This site on a YdhG-like domain-containing protein from Flavobacterium sp. Sd200 poses a mixed chemical problem. Tyrosine rings and a methionine lie among lysines and small polar residues, so a binder must cover greasy surface while finding partners for the polar groups it buries.

Target sequence: MKTANQYIASFPENVQQMLQQLREAILQTAPNATEGISYAMPAYKLNGKPLVYFAGYKSHIGFYATPTGHEAFAPELAQYKQGKGSVQFPVNEPLPLDLIKRIVLFRVKENEANTSKSKKAKEEHIFDELSAPAQRALAEHNIVGVTQLSTFTEKEILSMHGIGKSSIPKIMALLNSHGLKFKG

Starting nanobody: QVQLQESGGGLVQAGGSLRLSCAASGSNFDLLISGWYRQAPGKEREFVATIPMDGSTKYADSVKGRFTISRDNAKNTVYLQMNSLKPEDTAVYYCAVEAIDGRSYGGSEDYWGQGTQVTVSS

In silico complex, binder last:
Amino acid sequence: MKTANQYIASFPENVQQMLQQLREAILQTAPNATEGISYAMPAYKLNGKPLVYFAGYKSHIGFYATPTGHEAFAPELAQYKQGKGSVQFPVNEPLPLDLIKRIVLFRVKENEANTSKSKKAKEEHIFDELSAPAQRALAEHNIVGVTQLSTFTEKEILSMHGIGKSSIPKIMALLNSHGLKFKG
Amino acid sequence: QVQLQESGGGLVQAGGSLRLSCAASGSNFDLLISGWYRQAPGKEREFVATIPMDGSTKYADSVKGRFTISRDNAKNTVYLQMNSLKPEDTAVYYCAVEAIDGRSYGGSEDYWGQGTQVTVSS
Repeated sequence: MKTANQYIASFPENVQQMLQQLREAILQTAPNATEGISYAMPAYKLNGKPLVYFAGYKSHIGFYATPTGHEAFAPELAQYKQGKGSVQFPVNEPLPLDLIKRIVLFRVKENEANTSKSKKAKEEHIFDELSAPAQRALAEHNIVGVTQLSTFTEKEILSMHGIGKSSIPKIMALLNSHGLKFKG
Repeated sequence: QVQLQESGGGLVQAGGSLRLSCAASGSNFDLLISGWYRQAPGKEREFVATIPMDGSTKYADSVKGRFTISRDNAKNTVYLQMNSLKPEDTAVYYCAVEAIDGRSYGGSEDYWGQGTQVTVSS
């Protein structure tokens, strides 16, 4: 199956209706998520990372929202069969759609918070290839990013205590990899 | 970071069997969903089998009844037992997982192995 529509169409009519309800709950709650097929099941990604999955089976619908998503709602999920990062909803019972939406919203917020942390951590590591003295010199001048670094001339950077001639090619390569260069 | 290493491929005659292994390694990680894909020369990569955390396995129609996916959580290893092999099964087989990496800021991530060649001669 190449699409969620093709996947859902392969099930009995009553299961199709349940899968469409689940799919709509996800799309309404996570409108910026991309829908696709991974591991032969409908898969939703946000900011390039897994968000949730679902799958149809003979007697249940599987919902996969990572261990943290399921743990956050453990009391309300206790009535269902569960694994680590999974829950089974019987096909002969109504889906708990309000609960599912709250789980998806939790995963969206977790995904967005982790994306912000990942971007910040990436920025904090941007100077890792420079020597420790050079990293300290840039920090002492409050230079924390490549855009800010590009507002300095090569001479100004070289004049900083802790920046030697051997650092300049590395700094230049770093600027160039981001489409930047020394000031003027 | 999670690294995946496939092994167990090779040359086998039609009707034979092979067992592929995918060992996951790294510091501070958990495997969530695991699966196998394959890519024959000149073709797109296609799904073969998956095993989510709850053990609810699924297979491509072309391999149902002949292939079995399993995993050993203590060894962080995913297996694909391939029986009654056919020349059409000839491909590079890739392990794929969704895993939580303790160094990842995005929660779970997708990881892929480098692949192992399976060649089935007639």

Numbering runs sequentially along each chain, without an antibody scheme. All structures and binding outcomes here are computed predictions, not laboratory measurements. Each candidate is built on, and compared with, the best design so far, initially the starting nanobody.

## Candidate 1

Is predicted binding lower or higher after I33V and A96P?

Result: Much lower. In CDR1, the shorter V33 keeps contact with target Y39 but trades target Y53 for M41. In CDR3, P96 presses on Y39, which alanine only grazes, while the binder's framework F47 loses that ring. Disturbed packing around Y39 may be the cost.

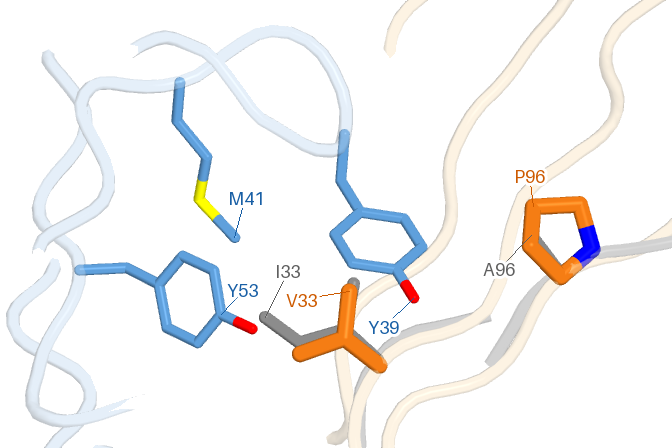
I33V and A96P near target Y39, M41 and Y53, with old side chains gray, new ones orange and target residues blue. Throughout, dashed lines are the polar contacts of just the one model drawn; the text follows the consensus of the predictions, so the two can differ.

## Candidate 2

Does the P52I, D110F variant gain or lose predicted affinity?

Result: It loses a great deal, and no reliable pose emerges. Before editing, CDR2's P52 rests on target Y64 and CDR3's D110 forms a salt bridge with target K45. Isoleucine lacks proline's backbone restraint and phenylalanine cannot pair with a charge, so either could be responsible.

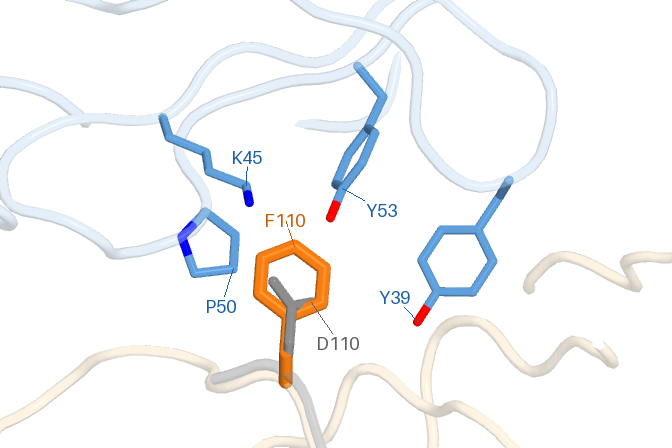
D110F beside target Y39, K45, P50 and Y53.

## Candidate 3

Is a design with G35N and P52I expected to outperform the best so far?

Result: No, it underperforms badly, with no trustworthy placement. CDR1's G35 skims target Y39, where asparagine may not fit. P52I recurs, making the lost proline against target Y64 a suspect, though it is never tested alone.

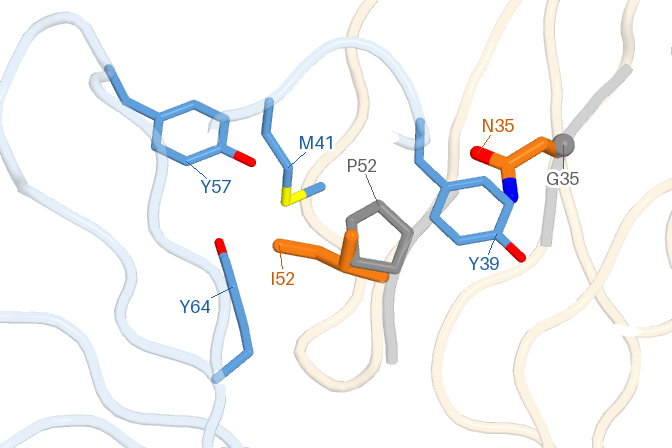
P52I and G35N with target Y39, M41, Y57 and Y64.

## Candidate 4

Do I33L, Y105L and D110S reduce the modelled hold on the target?

Result: Yes, sharply. L33 still meets target Y39 and Y53. In CDR3, L105 keeps target K117 but gives up tyrosine's contact with S118 and its backbone hydrogen bond to N114. S110 only brushes target K45 and P50, and the missing salt bridge plausibly contributes.

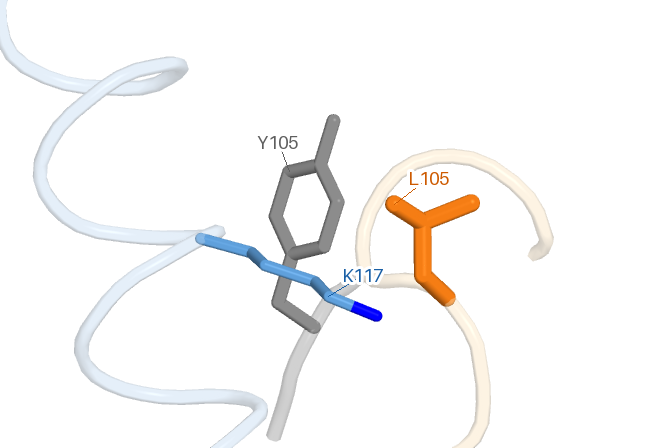
Y105L beside target K117.

## Candidate 5

Can I order D54T, K58H and A96V without expecting to lose binding?

Result: No, predicted binding drops. In CDR2, T54 hydrogen-bonds to target S86 in place of aspartate's partner, Y64. H58 loses lysine's hydrogen bonds to target Y7 and the G56 backbone, along with its packing on Y57. V96 adds contact with target Y39, apparently without compensating.

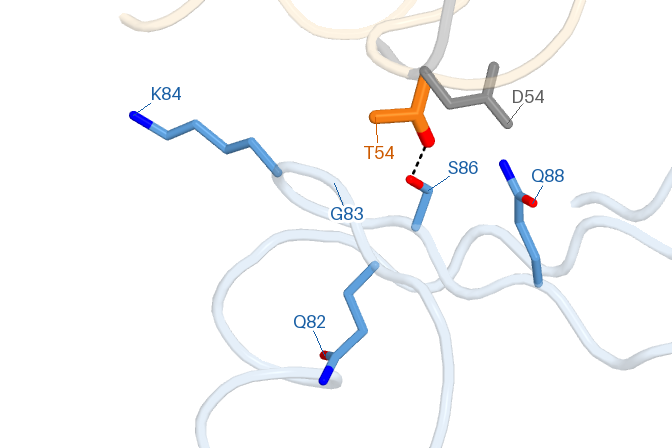
D54T near target G83, K84, S86 and Q88.

## Candidate 6

Would leaving out the D54F, D110E variant mean missing a better predicted binder?

Result: No, its predicted binding is far weaker, and its pose is unresolved. F54 cannot make aspartate's hydrogen bond to target Y64 and may crowd that spot. E110 keeps the charge that pairs with target K45, but carries it one carbon farther out.

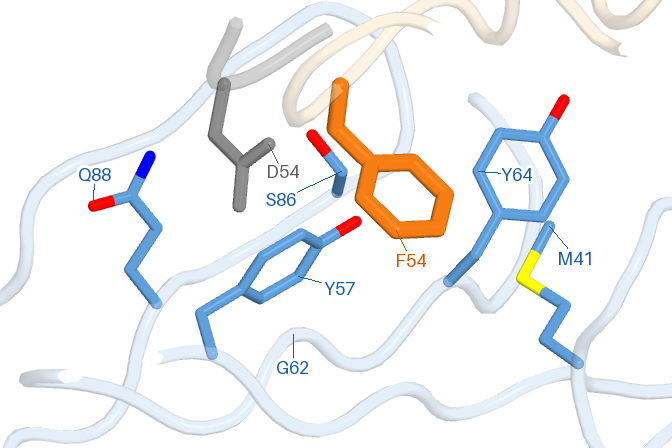
D54F among target Y57, Y64, S86 and Q88.

## Candidate 7

Do P52T, Y105V and S108I lower or raise computed binding?

Result: They lower it. T52 has only glancing contact with target Y64, and the binder's D54 loses its bond to that residue. V105 hardly reaches target N114. CDR3's I108 settles on target P50 and T66, which serine merely skims, but this may not offset a loosened CDR2.

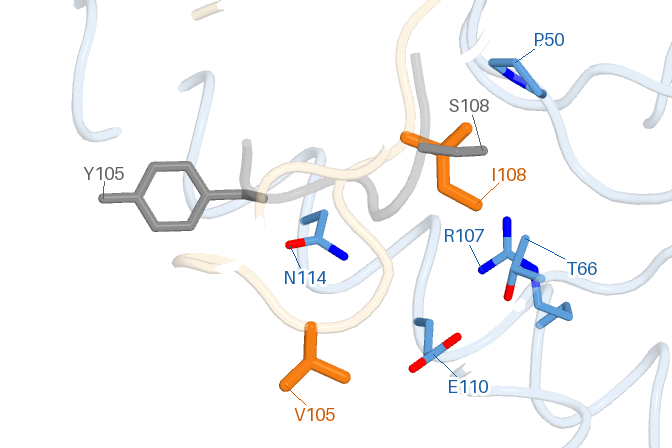
Y105V and S108I near target P50, T66 and N114.

## Candidate 8

Is affinity predicted to be gained or lost with D54K, V97W and Y105T?

Result: Lost, by a wide margin, with no dependable pose. K54 reverses a charge beside target Y64, and T105 removes the ring lying on target K117 and S118. W97 adds bulk where the CDR3 backbone hydrogen-bonds to target Y39. Their separate effects are unknown.

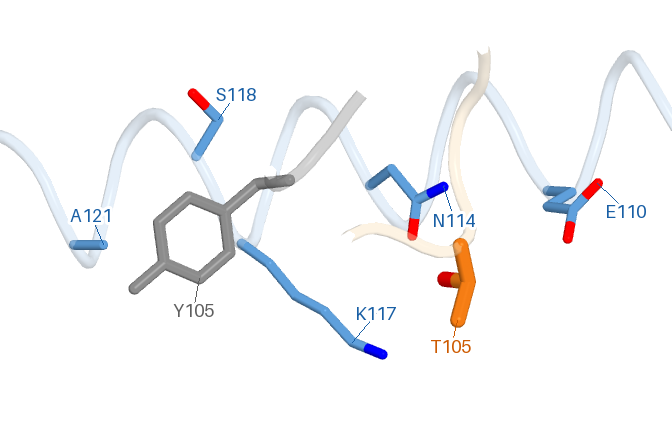
Y105T near target N114, K117 and S118.

## Candidate 9

Does the G106Y, D110V variant beat the best design so far in predicted binding?

Result: No, it falls far short. CDR3's Y106 lies against target N114 and K117, adding surface that glycine lacks. However, V110 cannot pair with target K45, and the binder loses hydrogen bonds to target Y7, Y39 and Y64. The new packing seems poor compensation.

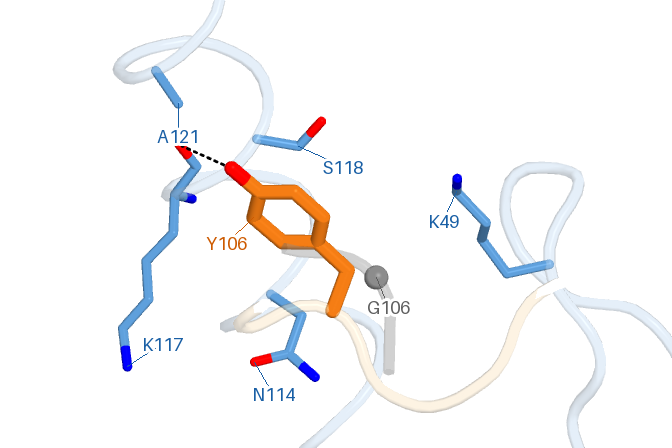
G106Y near target K49, N114 and K117.

## Candidate 10

Is the predicted grip weakened by I33L and Y105F?

Result: No, it is essentially unchanged, and the edits are not kept. L33 preserves contact with target Y39 and Y53, and F105 with N114, K117 and S118, so the tyrosine hydroxyl looks dispensable. The binder's D54 loses its bond to target Y64 without evident cost. Tolerance of I33L here shifts suspicion in candidate 4 toward its other edits.

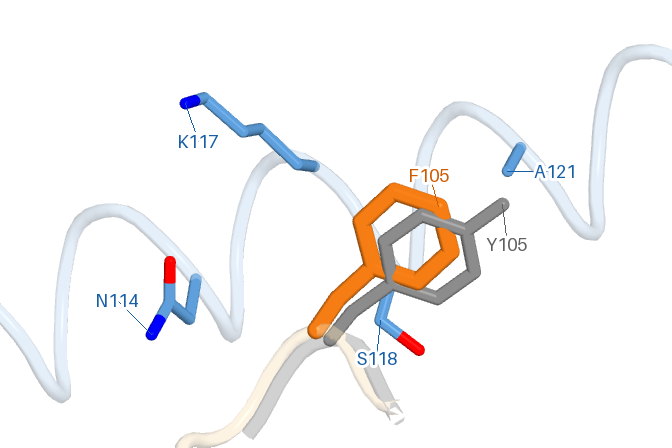
Y105F beside target N114, K117 and S118.

## Candidate 11

Can I order T50M and E109M and expect binding to hold?

Result: No, predicted binding falls steeply. CDR2's M50 extends threonine's contact with target Y39 to M41. CDR3's M109 still touches target K49 but cannot form glutamate's salt bridge. Leaving that lysine unpaired may outweigh the added hydrophobic contact.

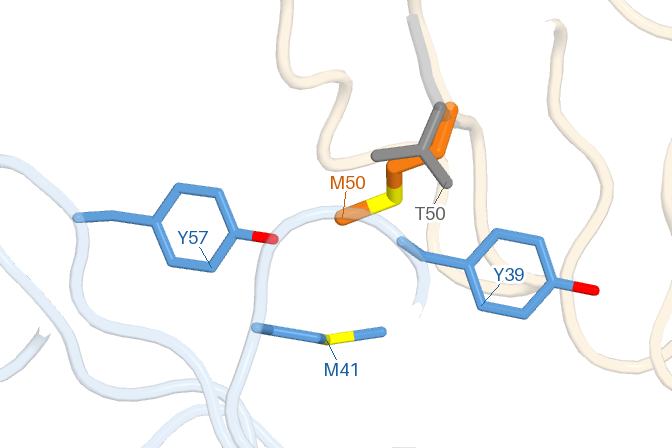
T50M with target Y39, M41 and Y57.

## Candidate 12

If I skip T50V, M53Y and D110M, do I miss a stronger predicted binder?

Result: No, the combination is predicted to bind much more weakly. V50 still contacts target Y39, and the binder's new Y53 takes over methionine's contact with target K84. M110 abandons the salt bridge to target K45 and leans on Y39, the clearest chemical loss among the edits.

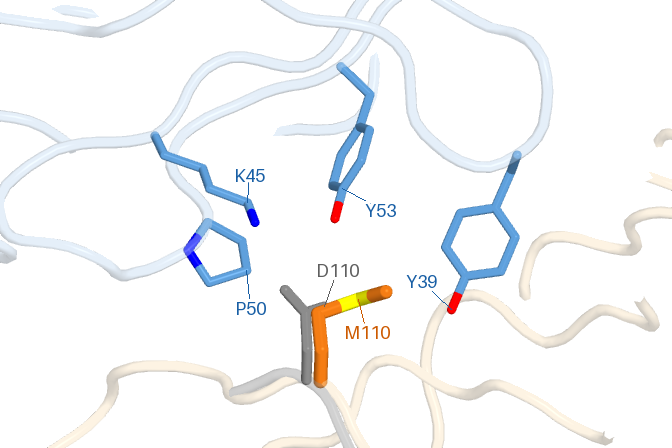
D110M near target Y39, K45, P50 and Y53.

## Candidate 13

Is modelled binding lower or higher with I33E, D54Y and A96V?

Result: Far lower, and the binder cannot be placed with confidence. E33 puts a charge where isoleucine sits against target Y39 and Y53, probably a costly burial. Y54 adds a bulky ring near target Y64 and S86, and V96 enlarges a residue bordering Y39.

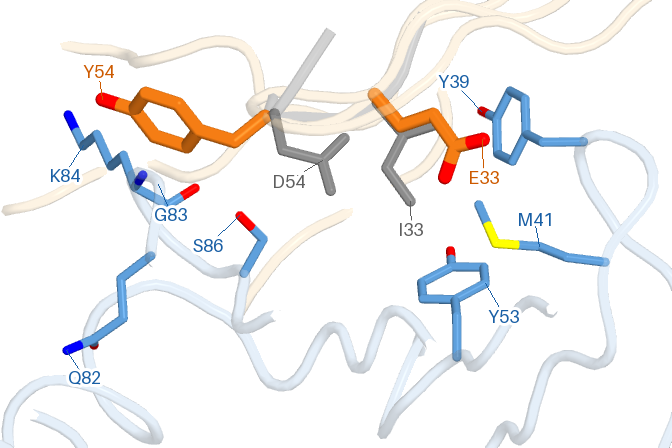
D54Y and I33E with target Y39, Y53, K84 and S86.

## Candidate 14

Does the G55R, Y105G variant gain or lose computed affinity?

Result: It gains affinity, and both edits carry forward. CDR2 position 55 has no consistent target contact before or after. G105 gives up tyrosine's interactions and only grazes target E110 and N114, while the binder's D110 adds packing on target P50. The contacts do not explain the gain; a change in loop shape is one possibility.

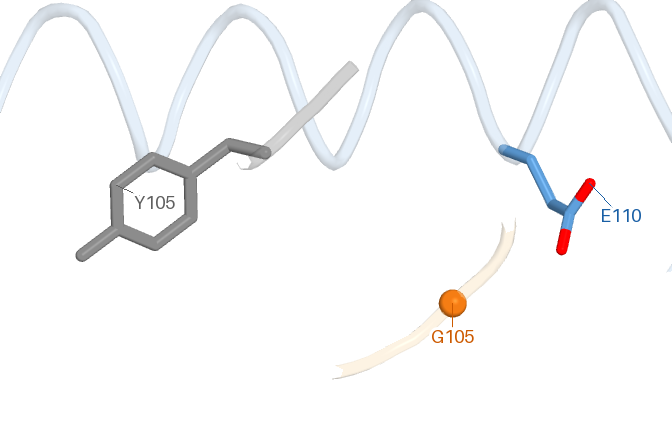
Y105G near target E110.

## Candidate 15

Is the design with M53W, G105A and D110F predicted to outperform the best so far?

Result: No, it does far worse and has no credible pose. W53 enlarges the side chain against target K84, and A105 restricts a flexible backbone. F110 again removes the charge facing target K45, echoing earlier losses with edits there.

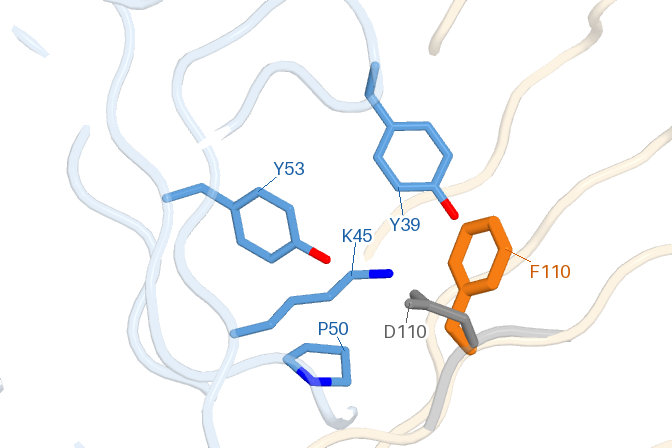
D110F among target Y39, K45, P50 and Y53.

## Candidate 16

Do K58S and G107N loosen the computed hold?

Result: No, it becomes firmer, and both edits are kept. CDR3's N107 contacts target K49 and hydrogen-bonds to target R107, offering an amide where glycine has no side chain. S58 surrenders lysine's hydrogen bonds, but the binder's S56 gains bonds to target H60 and the Y57 backbone, and its D54 to target Q88. The benefit could come from either loop.

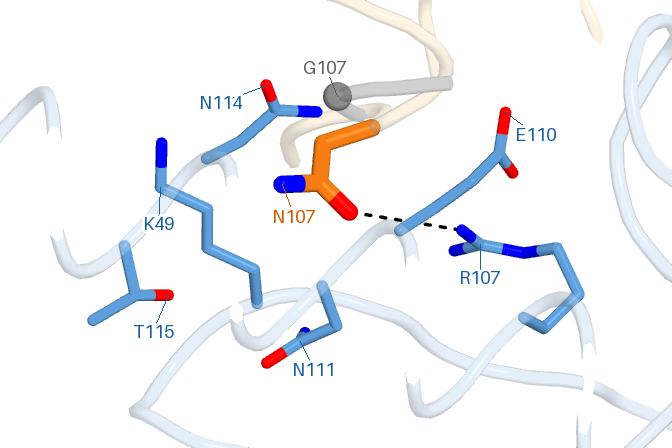
G107N near target K49, R107, N111 and N114.

## Candidate 17

Can I order M53D, S56D and S58I without a predicted loss of binding?

Result: Yes, binding is expected to improve, and all three CDR2 edits carry forward. D53 hydrogen-bonds to target S86, replacing methionine's contact with K84. D56 retains the bond to target H60, though not those to Q88 and the Y57 backbone. I58 packs against target M41 and Y57, which serine scarcely reaches. Together they seem to match polar and greasy patches better.

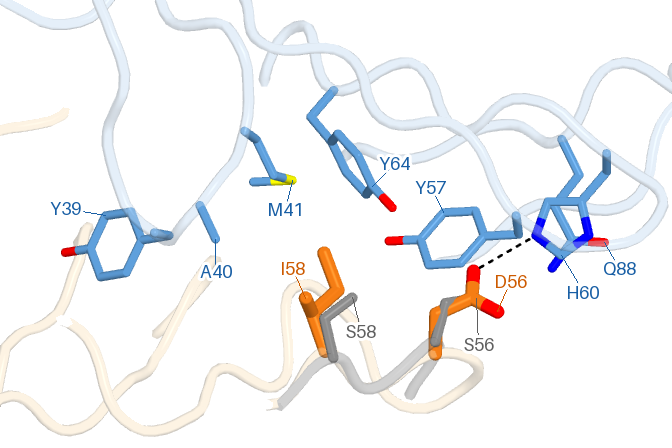
S56D and S58I with target M41, Y57, H60 and Q88.

## Candidate 18

Would omitting the T50W, D110E variant mean missing better predicted binding?

Result: No, predicted binding declines. W50 still contacts target Y39, and E110 hydrogen-bonds to that residue instead of pairing with target K45. The binder's framework Y37 loses both its packing on Y39 and its bond to the Y39 backbone. Crowding and a misplaced charge are both plausible causes.

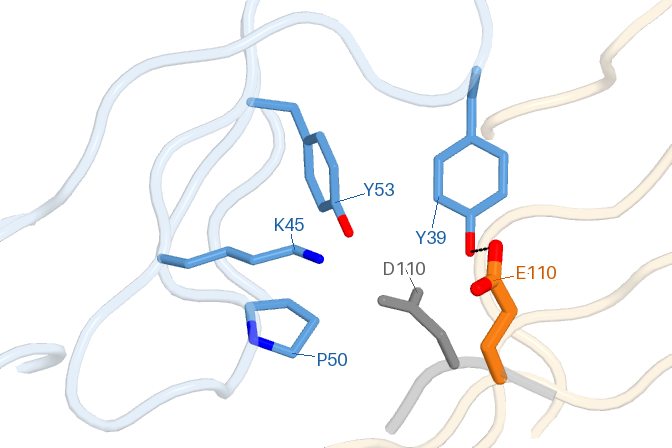
D110E beside target Y39, K45, P50 and Y53.

## What the predictions favor

The best design overall is candidate 17, which differs from the start by M53D, G55R, S56D, K58I, Y105G and G107N. It is predicted to bind far better than the start, with a confidently modelled interface.

Final sequence: QVQLQESGGGLVQAGGSLRLSCAASGSNFDLLISGWYRQAPGKEREFVATIPDDRDTIYADSVKGRFTISRDNAKNTVYLQMNSLKPEDTAVYYCAVEAIDGRSGGNSEDYWGQGTQVTVSS

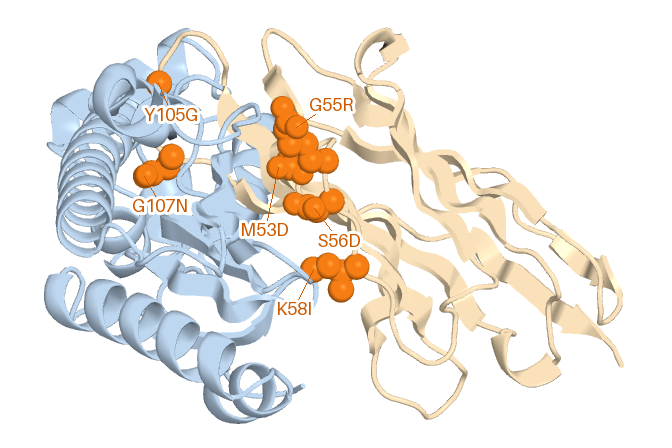
The final complex, with the target pale blue, the binder pale orange and side chains that differ from the start as orange spheres.

Target Y39 is the hub. The binder's I33, Y37, F47, T50 and A96 surround it, while Y37 and the backbones of V97 and E98 supply hydrogen bonds. The predictions favor keeping this arrangement, with isoleucine or leucine at 33. Nearby, binder P52 and I58 provide hydrophobic cover for target M41, Y57 and Y64, and L32 and I100 rest on target P67.

Around this core, the models favor acids: binder D30, E109 and D110 pair with target K84, K49 and K45, while D53 and D56 bond to target S86 and H60. In CDR3, glycine suffices at 105, and N107 ends up against target N111 and N114.

Every candidate replacing binder D110, even with glutamate, loses predicted binding, as does every one replacing P52, D54 or T50. Since edits always come in groups, these are cautions about combinations. The predictions favor avoiding added bulk or buried charge around target Y39, and keeping those three lysines paired.